# Side-chain replacements in a nanobody designed against the ribonuclease P protein component

The target was the bacterial ribonuclease P protein component: MKQFSLPKARLLTKTWEYDRVYRQGKRLRGQHFSLIIAANELGGNRLGVSVHGMKKAVQRNRIKRIVREFYRLHRALLPEAMDIVFTVRPGFRPATPTAVAEAVRKLLAKEGLVPACNRRSDPLPLFPPTGV

The starting nanobody, numbered sequentially along its chain, was: QVQLQESGGGLVQPGSSLRLSCAASGFRFDLYNMHWVRQAPGKGPEWVSSIRMLTGRTNYATSVKGRFSISRDNPSKTLYLQMNSLRPEDSAVYYCAADWLGRSSGRTLEFDYRGQGTQVTVSS

Modelled complex:
Amino acid sequence: MKQFSLPKARLLTKTWEYDRVYRQGKRLRGQHFSLIIAANELGGNRLGVSVHGMKKAVQRNRIKRIVREFYRLHRALLPEAMDIVFTVRPGFRPATPTAVAEAVRKLLAKEGLVPACNRRSDPLPLFPPTGV
Amino acid sequence: QVQLQESGGGLVQPGSSLRLSCAASGFRFDLYNMHWVRQAPGKGPEWVSSIRMLTGRTNYATSVKGRFSISRDNPSKTLYLQMNSLRPEDSAVYYCAADWLGRSSGRTLEFDYRGQGTQVTVSS
């Protein structure tokens, strides 16, 4: 339970925090969403969610909750010690945290990044054995 | 397809310097932590140094601190290791390695990719 919780202090809440990530971060562009990833000095992760181009607050808030729950359940897909802004654009279709995770996995694969779930969960040694 | 190609190894005398290079392709180099690991004959792999993505922060094993310097050039997708004041115990195959998630230091030897290695021999 604790490992999957996002405490209030682990969210980006201030405009200047979002602005820093937009200025300094690296953008990964997916279909109707993007991840912007910037290093932080906090030793932990923070998530910001930004929903664009949707008029109704209930729709925006629903998407924000789904994305935050995705991160709570699947943050192992993303690197440690980062501020991450998840931007959503019109046409975003994932409606569950699992569907968001699959969209993120597809984005990571497209960008040539190794998804955490496909990393050597039963690793073989990458280096030659010690005995020669 | 991911490639890491080390170069710059050789046979040198104690006290000499060498500069290793690692040319990377097939992945987002700017988003990977990069590492040097060495393996002497009959021994296990030993972490040497790391440089983190985005921040460029460096770390070194105590056995090489002050003598070795790691650096990266993201535009050319190249990792470097400047090795000064070489000692016979530095003789090994040197590998570059990469990982994206950064969940542990390079000391755990948990990497996504590894190069073929370049031989460094310091002979007295």

No laboratory measurements were made; all structures and effects were computed predictions.

## Contacts across the three CDR loops

The first variant, L101->K/F111->W, changed CDR3. Binder L101 had rested against target L78 and A116 and shared a backbone hydrogen bond with E80, while binder F111 had touched target F127. Once the pair was introduced, the predicted interaction weakened, and the starting design was kept. No reliable binding arrangement emerged. A charge beside nonpolar side chains, a bulkier ring against F127, or both may have fitted poorly.

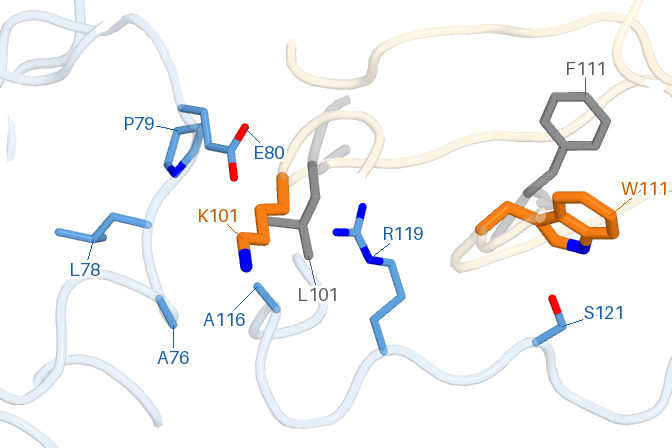
L101->K/F111->W near target L78, E80 and A116, with old side chains in gray, new ones in orange and target residues in blue. In every panel, a dashed line is a polar contact in that particular model; the text follows the consensus of the predictions, so the two can differ.

Y32->F/L54->D altered CDR1 and CDR2. Binder Y32 had touched target L113 and hydrogen-bonded to the V114 backbone, and binder L54 had lain against target K26, A39 and M82. With these replacements, the binder was expected to bind worse, and neither was retained. The complex could not be modelled with confidence. Placing a carboxylate against alanine and methionine was a plausible cost, although removing the tyrosine hydroxyl may also have contributed.

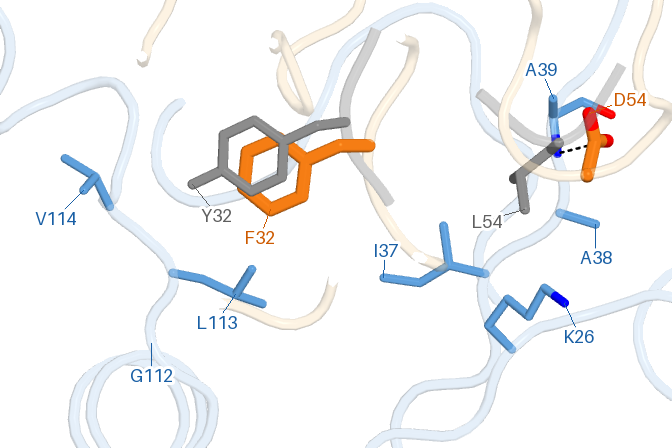
Y32->F/L54->D beside target K26, A39, L113 and V114.

R57->K/G106->R replaced a CDR2 residue and a CDR3 residue, neither in steady contact with the target. The pair likely made the binder neither tighter nor looser and was not adopted. Both new side chains also lacked steady partners, which may explain the tolerance, although binder R103 lost its hydrogen bond to the target R75 backbone.

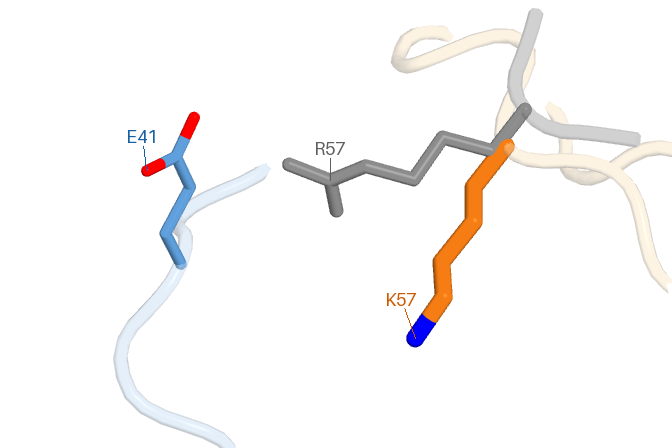
R57->K with target E41.

R103->Q/Y113->D lay in CDR3. Binder R103 had hydrogen-bonded to the backbone of target R75, A76 and L78 and formed a salt bridge with E80; binder Y113 had touched target V114. Once both replacements were made, the modelled interaction was severely undermined, and they were dropped. No dependable pose remained. Glutamine lacks arginine's charge and reach, a possible explanation, but the loss of the tyrosine ring could not be assessed separately.

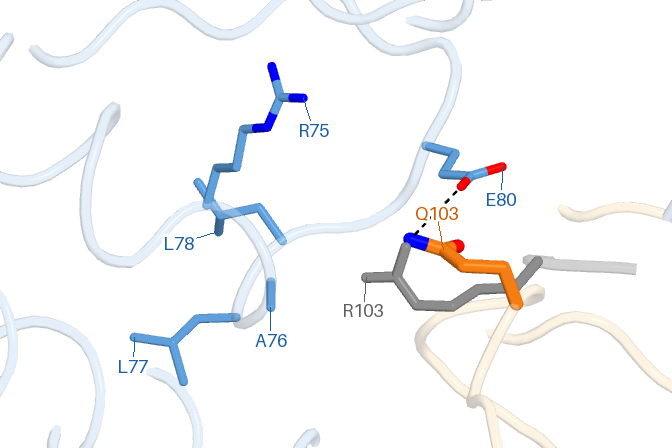
R103->Q beside target R75, A76, L78 and E80.

In R28->K/T55->I, the CDR1 arginine had formed a salt bridge with target E111, and the CDR2 threonine had only grazed target A39. Judged against the best design so far, the pair conferred no change in predicted binding and was set aside. Binder K28 kept the salt bridge and leaned on E111, while binder I55 settled against A39. Conserving the positive charge probably preserved the pairing, and the added packing brought no evident benefit.

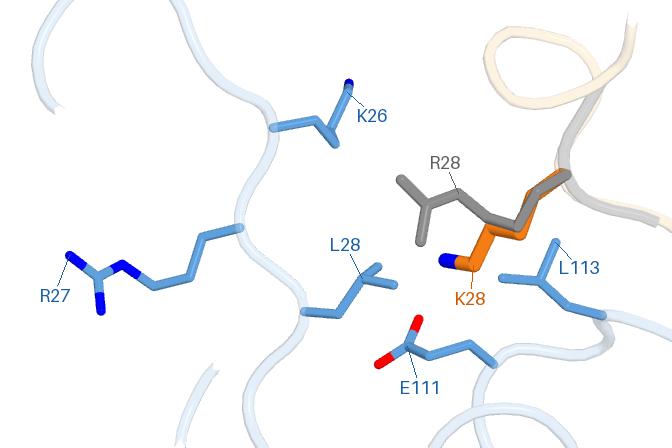
R28->K near target L28, E111 and L113.

## CDR3 and its base

W100->E/L101->V replaced adjacent hydrophobic residues. Binder W100 had nestled against target P79, L108 and L113, and binder L101 against target L78 and A116. This form was predicted to perform far worse than the best design so far and was discarded. Its position on the target was uncertain. Glutamate would bring a charge into a nonpolar patch, and the shorter valine might not reach the leucine's partners.

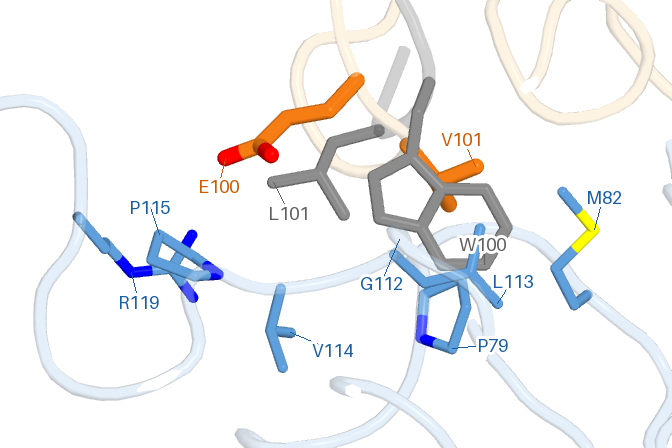
W100->E/L101->V near target P79, M82, L113 and V114.

D99->Q/L101->Y changed binder D99, which had no steady target partner, and again replaced the leucine that met target L78, E80 and A116. Once these were introduced, the computed interaction weakened sharply, so the starting design stood. No trustworthy contacts could be assigned. Tyrosine may have been too large for the leucine's site, or D99 may have helped shape the loop.

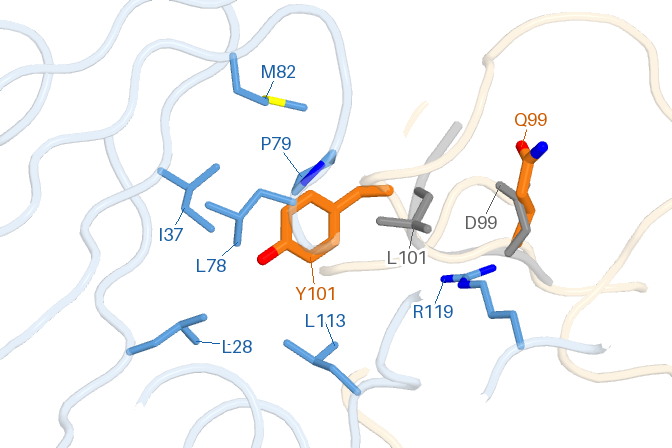
D99->Q/L101->Y laid onto the earlier design's pose, with target I37, L78, P79 and L113.

D112->G/Y113->E altered the end of CDR3, where both binder residues had touched target V114 and D112 had formed a salt bridge with target R119. With this pair, the binder was expected to bind equally well, and it was not carried forward. The pose shifted: the backbone of binder G112 hydrogen-bonded to R119, which binder E113 brushed. Binder V37, Q39 and P45 lost contacts with target F127 and P128, while binder H35, P45 and W47 met target F127, L124 and P128, respectively. This rearrangement may have offset the losses.

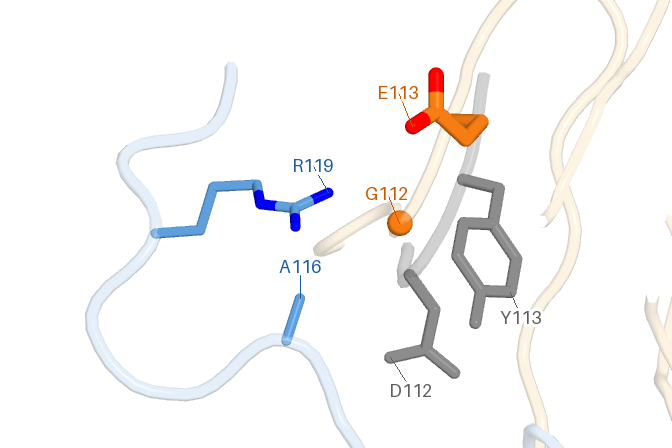
D112->G/Y113->E with target A116 and R119, the old binder laid onto the new pose.

## CDR1 and the arginine contacts

R28->Y/T55->W put aromatic rings in place of the arginine paired with target E111 and the threonine skirting target A39. The replacements likely made the binder looser than the best design so far and were not kept. The variant could not be placed reliably. Loss of the salt bridge or crowding by tryptophan could each account for the decline.

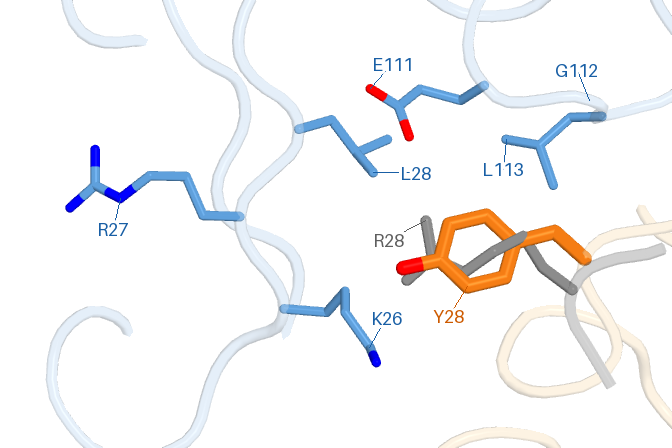
R28->Y beside target R27, L28, E111 and L113.

R103->I/F111->M replaced the binder arginine that engaged target E80 and the nearby backbone, together with the phenylalanine against target F127. Once these changes were made, the predicted interaction was greatly undermined, and the starting design remained. No convincing complex was obtained. Isoleucine can supply neither side-chain hydrogen bonds nor a salt bridge, and methionine may have been a poorer partner for the target's ring.

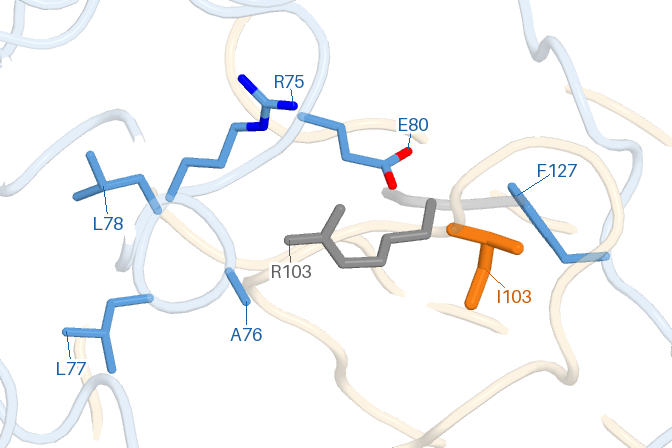
R103->I with target R75, A76, L78, E80 and F127.

In Y32->V/G106->R, binder Y32 had contacted target L113 and the V114 backbone, whereas binder G106 had no steady partner. Judged against the best design so far, the pair conferred greatly improved predicted binding, and both replacements were carried forward. V32 only skimmed target L113, and R106 made no lasting contact. Elsewhere, binder F27 reached target G112, and binder R28 gained target L28 and the R27 backbone, although contacts with target K26 and the backbones of R75 and E80 were lost. A smaller residue at position 32 may have let CDR1 settle closer. Since G106->R had appeared earlier in a neutral variant, valine was the likelier cause, though it was never tested alone.

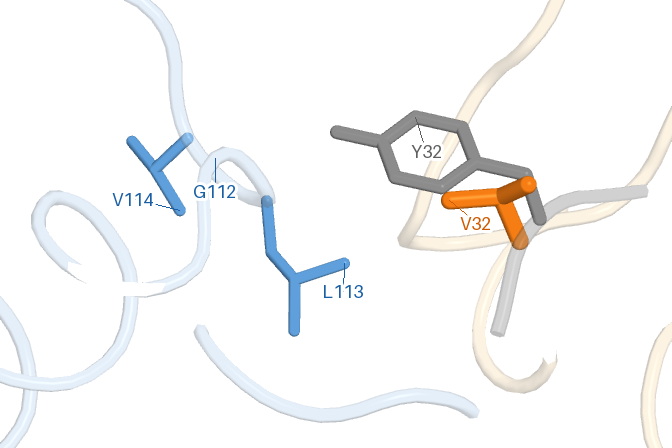
Y32->V beside target G112, L113 and V114.

F27->M/R28->L was built on this new design. Binder F27 had touched target G112, and binder R28 had lain along target L28, E111 and L113 while hydrogen-bonding to the R27 backbone. Against the target, this form was predicted to perform worse than the best design so far, and it was dropped. Binder M27 still met G112, and the new leucine retained target L28 and a backbone hydrogen bond with E111. The arginine's other contacts disappeared, as did that between binder M53 and target P79. These losses perhaps outweighed a new bond from binder R52 to the target E80 backbone.

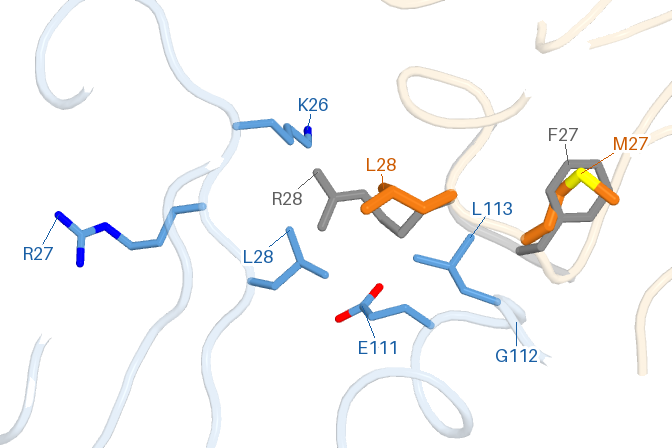
F27->M/R28->L near target R27, L28, E111 and G112.

## The hydrophobic patch and its borders

W100->F/R103->L changed the middle of CDR3. Binder W100 had by then spanned target I37, L78, P79, L108, L113 and V114 and hydrogen-bonded to the L77 backbone; binder R103 had held target A76, L78 and E80. Once the pair was introduced, the modelled interaction weakened drastically, and neither was retained. F100 touched only L113, and L103 had no steady partner. A new bond from binder Y113 to the target V114 backbone apparently could not make up for the smaller ring and the missing polar contacts.

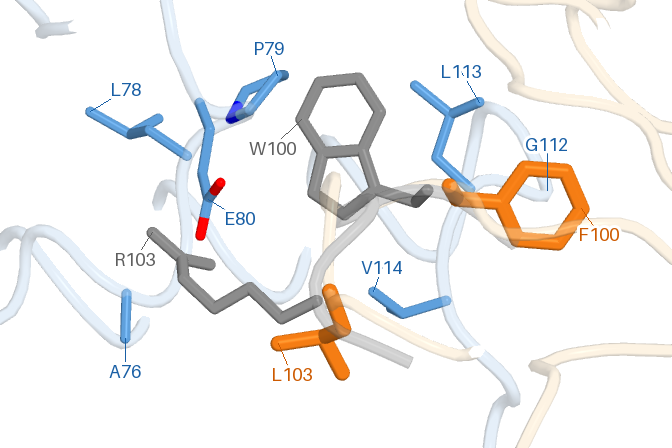
W100->F/R103->L with target A76, L78, P79, E80 and L113.

L54->I/L109->M replaced a CDR2 leucine lying on target I37, A38, A39 and M82 and a CDR3 leucine touching target F127. With these changes, the binder was expected to bind about as well, and they were not adopted. Both new residues kept the same partners, although binder R28 and Y113 lost their packing against target L113 and G112, respectively. Both sites seemed to accept a nonpolar side chain of similar size.

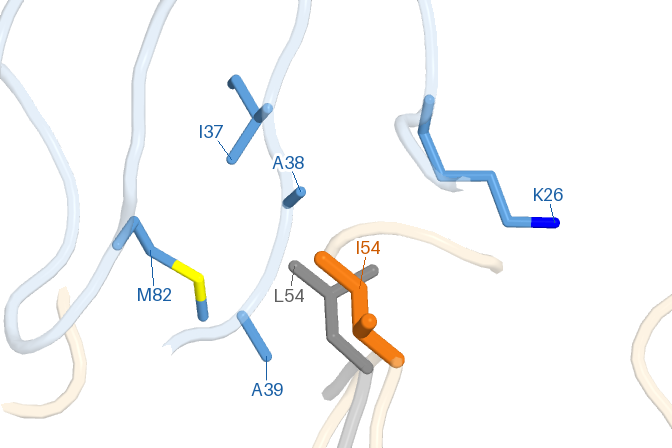
L54->I beside target I37, A38, A39 and M82.

F27->K/W100->L replaced the binder's ring against target G112 and its tryptophan in the hydrophobic patch. The pair likely made the binder looser than the best design so far and was set aside. Binder K27 touched target E111 and hydrogen-bonded to the K110 backbone, but binder L100 reached only target L113. Hydrogen bonds formed to the target E80 and A81 backbones, while contacts with target R27, A38 and P79 were lost. Leucine, like phenylalanine, probably left the patch underfilled, though the lysine may have shared responsibility.

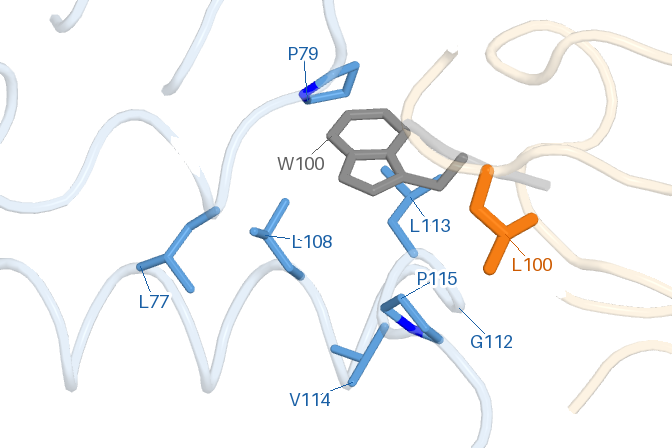
W100->L near target L77, P79, L108 and L113.

In V32->I/D112->Y, both binder residues had made only glancing contact with target L113, and D112 had also grazed target P115. Once the replacements were made, the predicted interaction was strengthened, and both were carried forward. Binder I32 rested against L113. Binder Y112 lay along target V114, P115, S121, D122 and P123 and hydrogen-bonded to the S121 backbone, while binder E110 gained target P123, L124 and P125. Binder R28 and W100 gave up target L113 and L78, respectively. Aromatic rings often pack well against proline, so wider coverage of the target's proline-rich tail plausibly helped, as may the fuller fit of isoleucine.

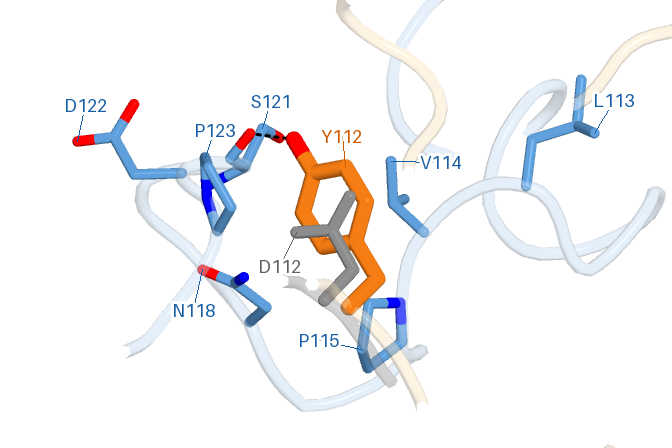
D112->Y with target V114, P115, S121, D122 and P123.

R28->H/I32->R changed CDR1. Binder R28 had formed a salt bridge with target E111 and contacted target L28 and the R27 backbone; binder I32 had touched target L113. Judged against the best design so far, the pair conferred greatly diminished predicted binding and was discarded. Binder H28 met target L28, E111 and L113 and hydrogen-bonded to E111, but made no salt bridge. Binder R32 touched L113 and bonded to the target G112 backbone. Meanwhile, binder F27 lost G112, and binder R103 lost target A76. The missing charge pair, or a long charged residue beside L113, may have disturbed the seating of both loops.

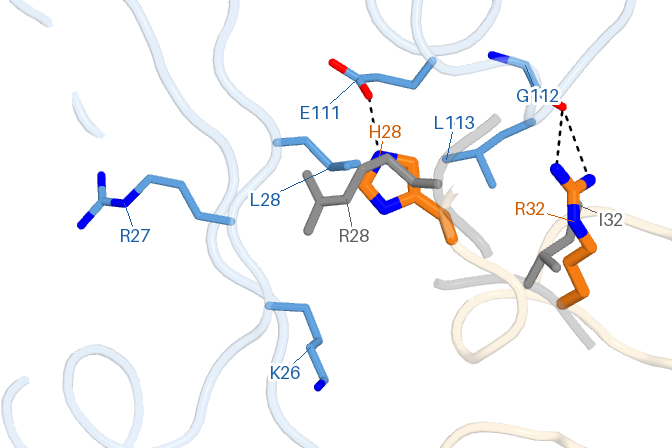
R28->H/I32->R beside target R27, L28, E111, G112 and L113.

## The interface as a whole

The best design overall carried Y32->I/G106->R/D112->Y and was predicted to bind far better than the start, with a confidently modelled interface.

Its sequence was: QVQLQESGGGLVQPGSSLRLSCAASGFRFDLINMHWVRQAPGKGPEWVSSIRMLTGRTNYATSVKGRFSISRDNPSKTLYLQMNSLRPEDSAVYYCAADWLGRSSRRTLEFYYRGQGTQVTVSS

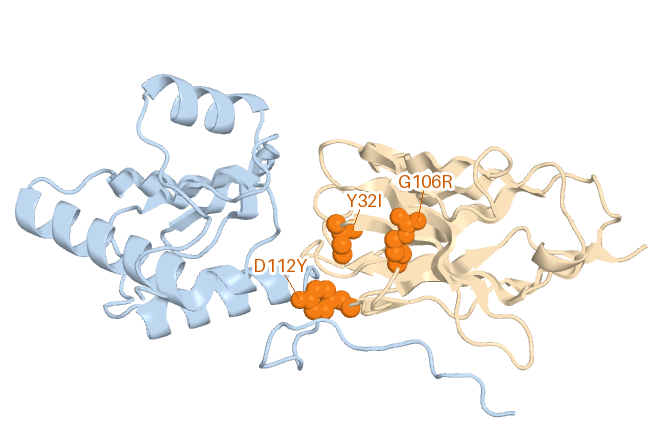
The whole final complex, with the target in pale blue, the binder in pale orange and side chains that differ from the start as orange spheres.

The predictions favored a CDR3 with tryptophan at position 100 to cover the target's hydrophobic patch, leucine at 101 beside target L78, and arginine at 103 to engage target E80 and the nearby backbone. Every variant that altered one of these fared worse, although replacements always came in pairs, so individual contributions remained inferences. Tyrosine at binder position 112 suited the target's proline-rich tail, whose F127 was met by binder F111 and framework residues.

In CDR1, the predictions favored a compact aliphatic residue at position 32 against target L113, phenylalanine retained at 27, and a long, positively charged side chain at 28 facing target E111. In CDR2, leucine or isoleucine at 54 suited target A39 and M82. Binder positions 57 and 106, which lacked steady contacts, tolerated the changes tried. The predictions disfavored variants that placed charge at binder positions 32, 54, 100 or 101, shrank W100, or removed the positive charge at 28 or 103.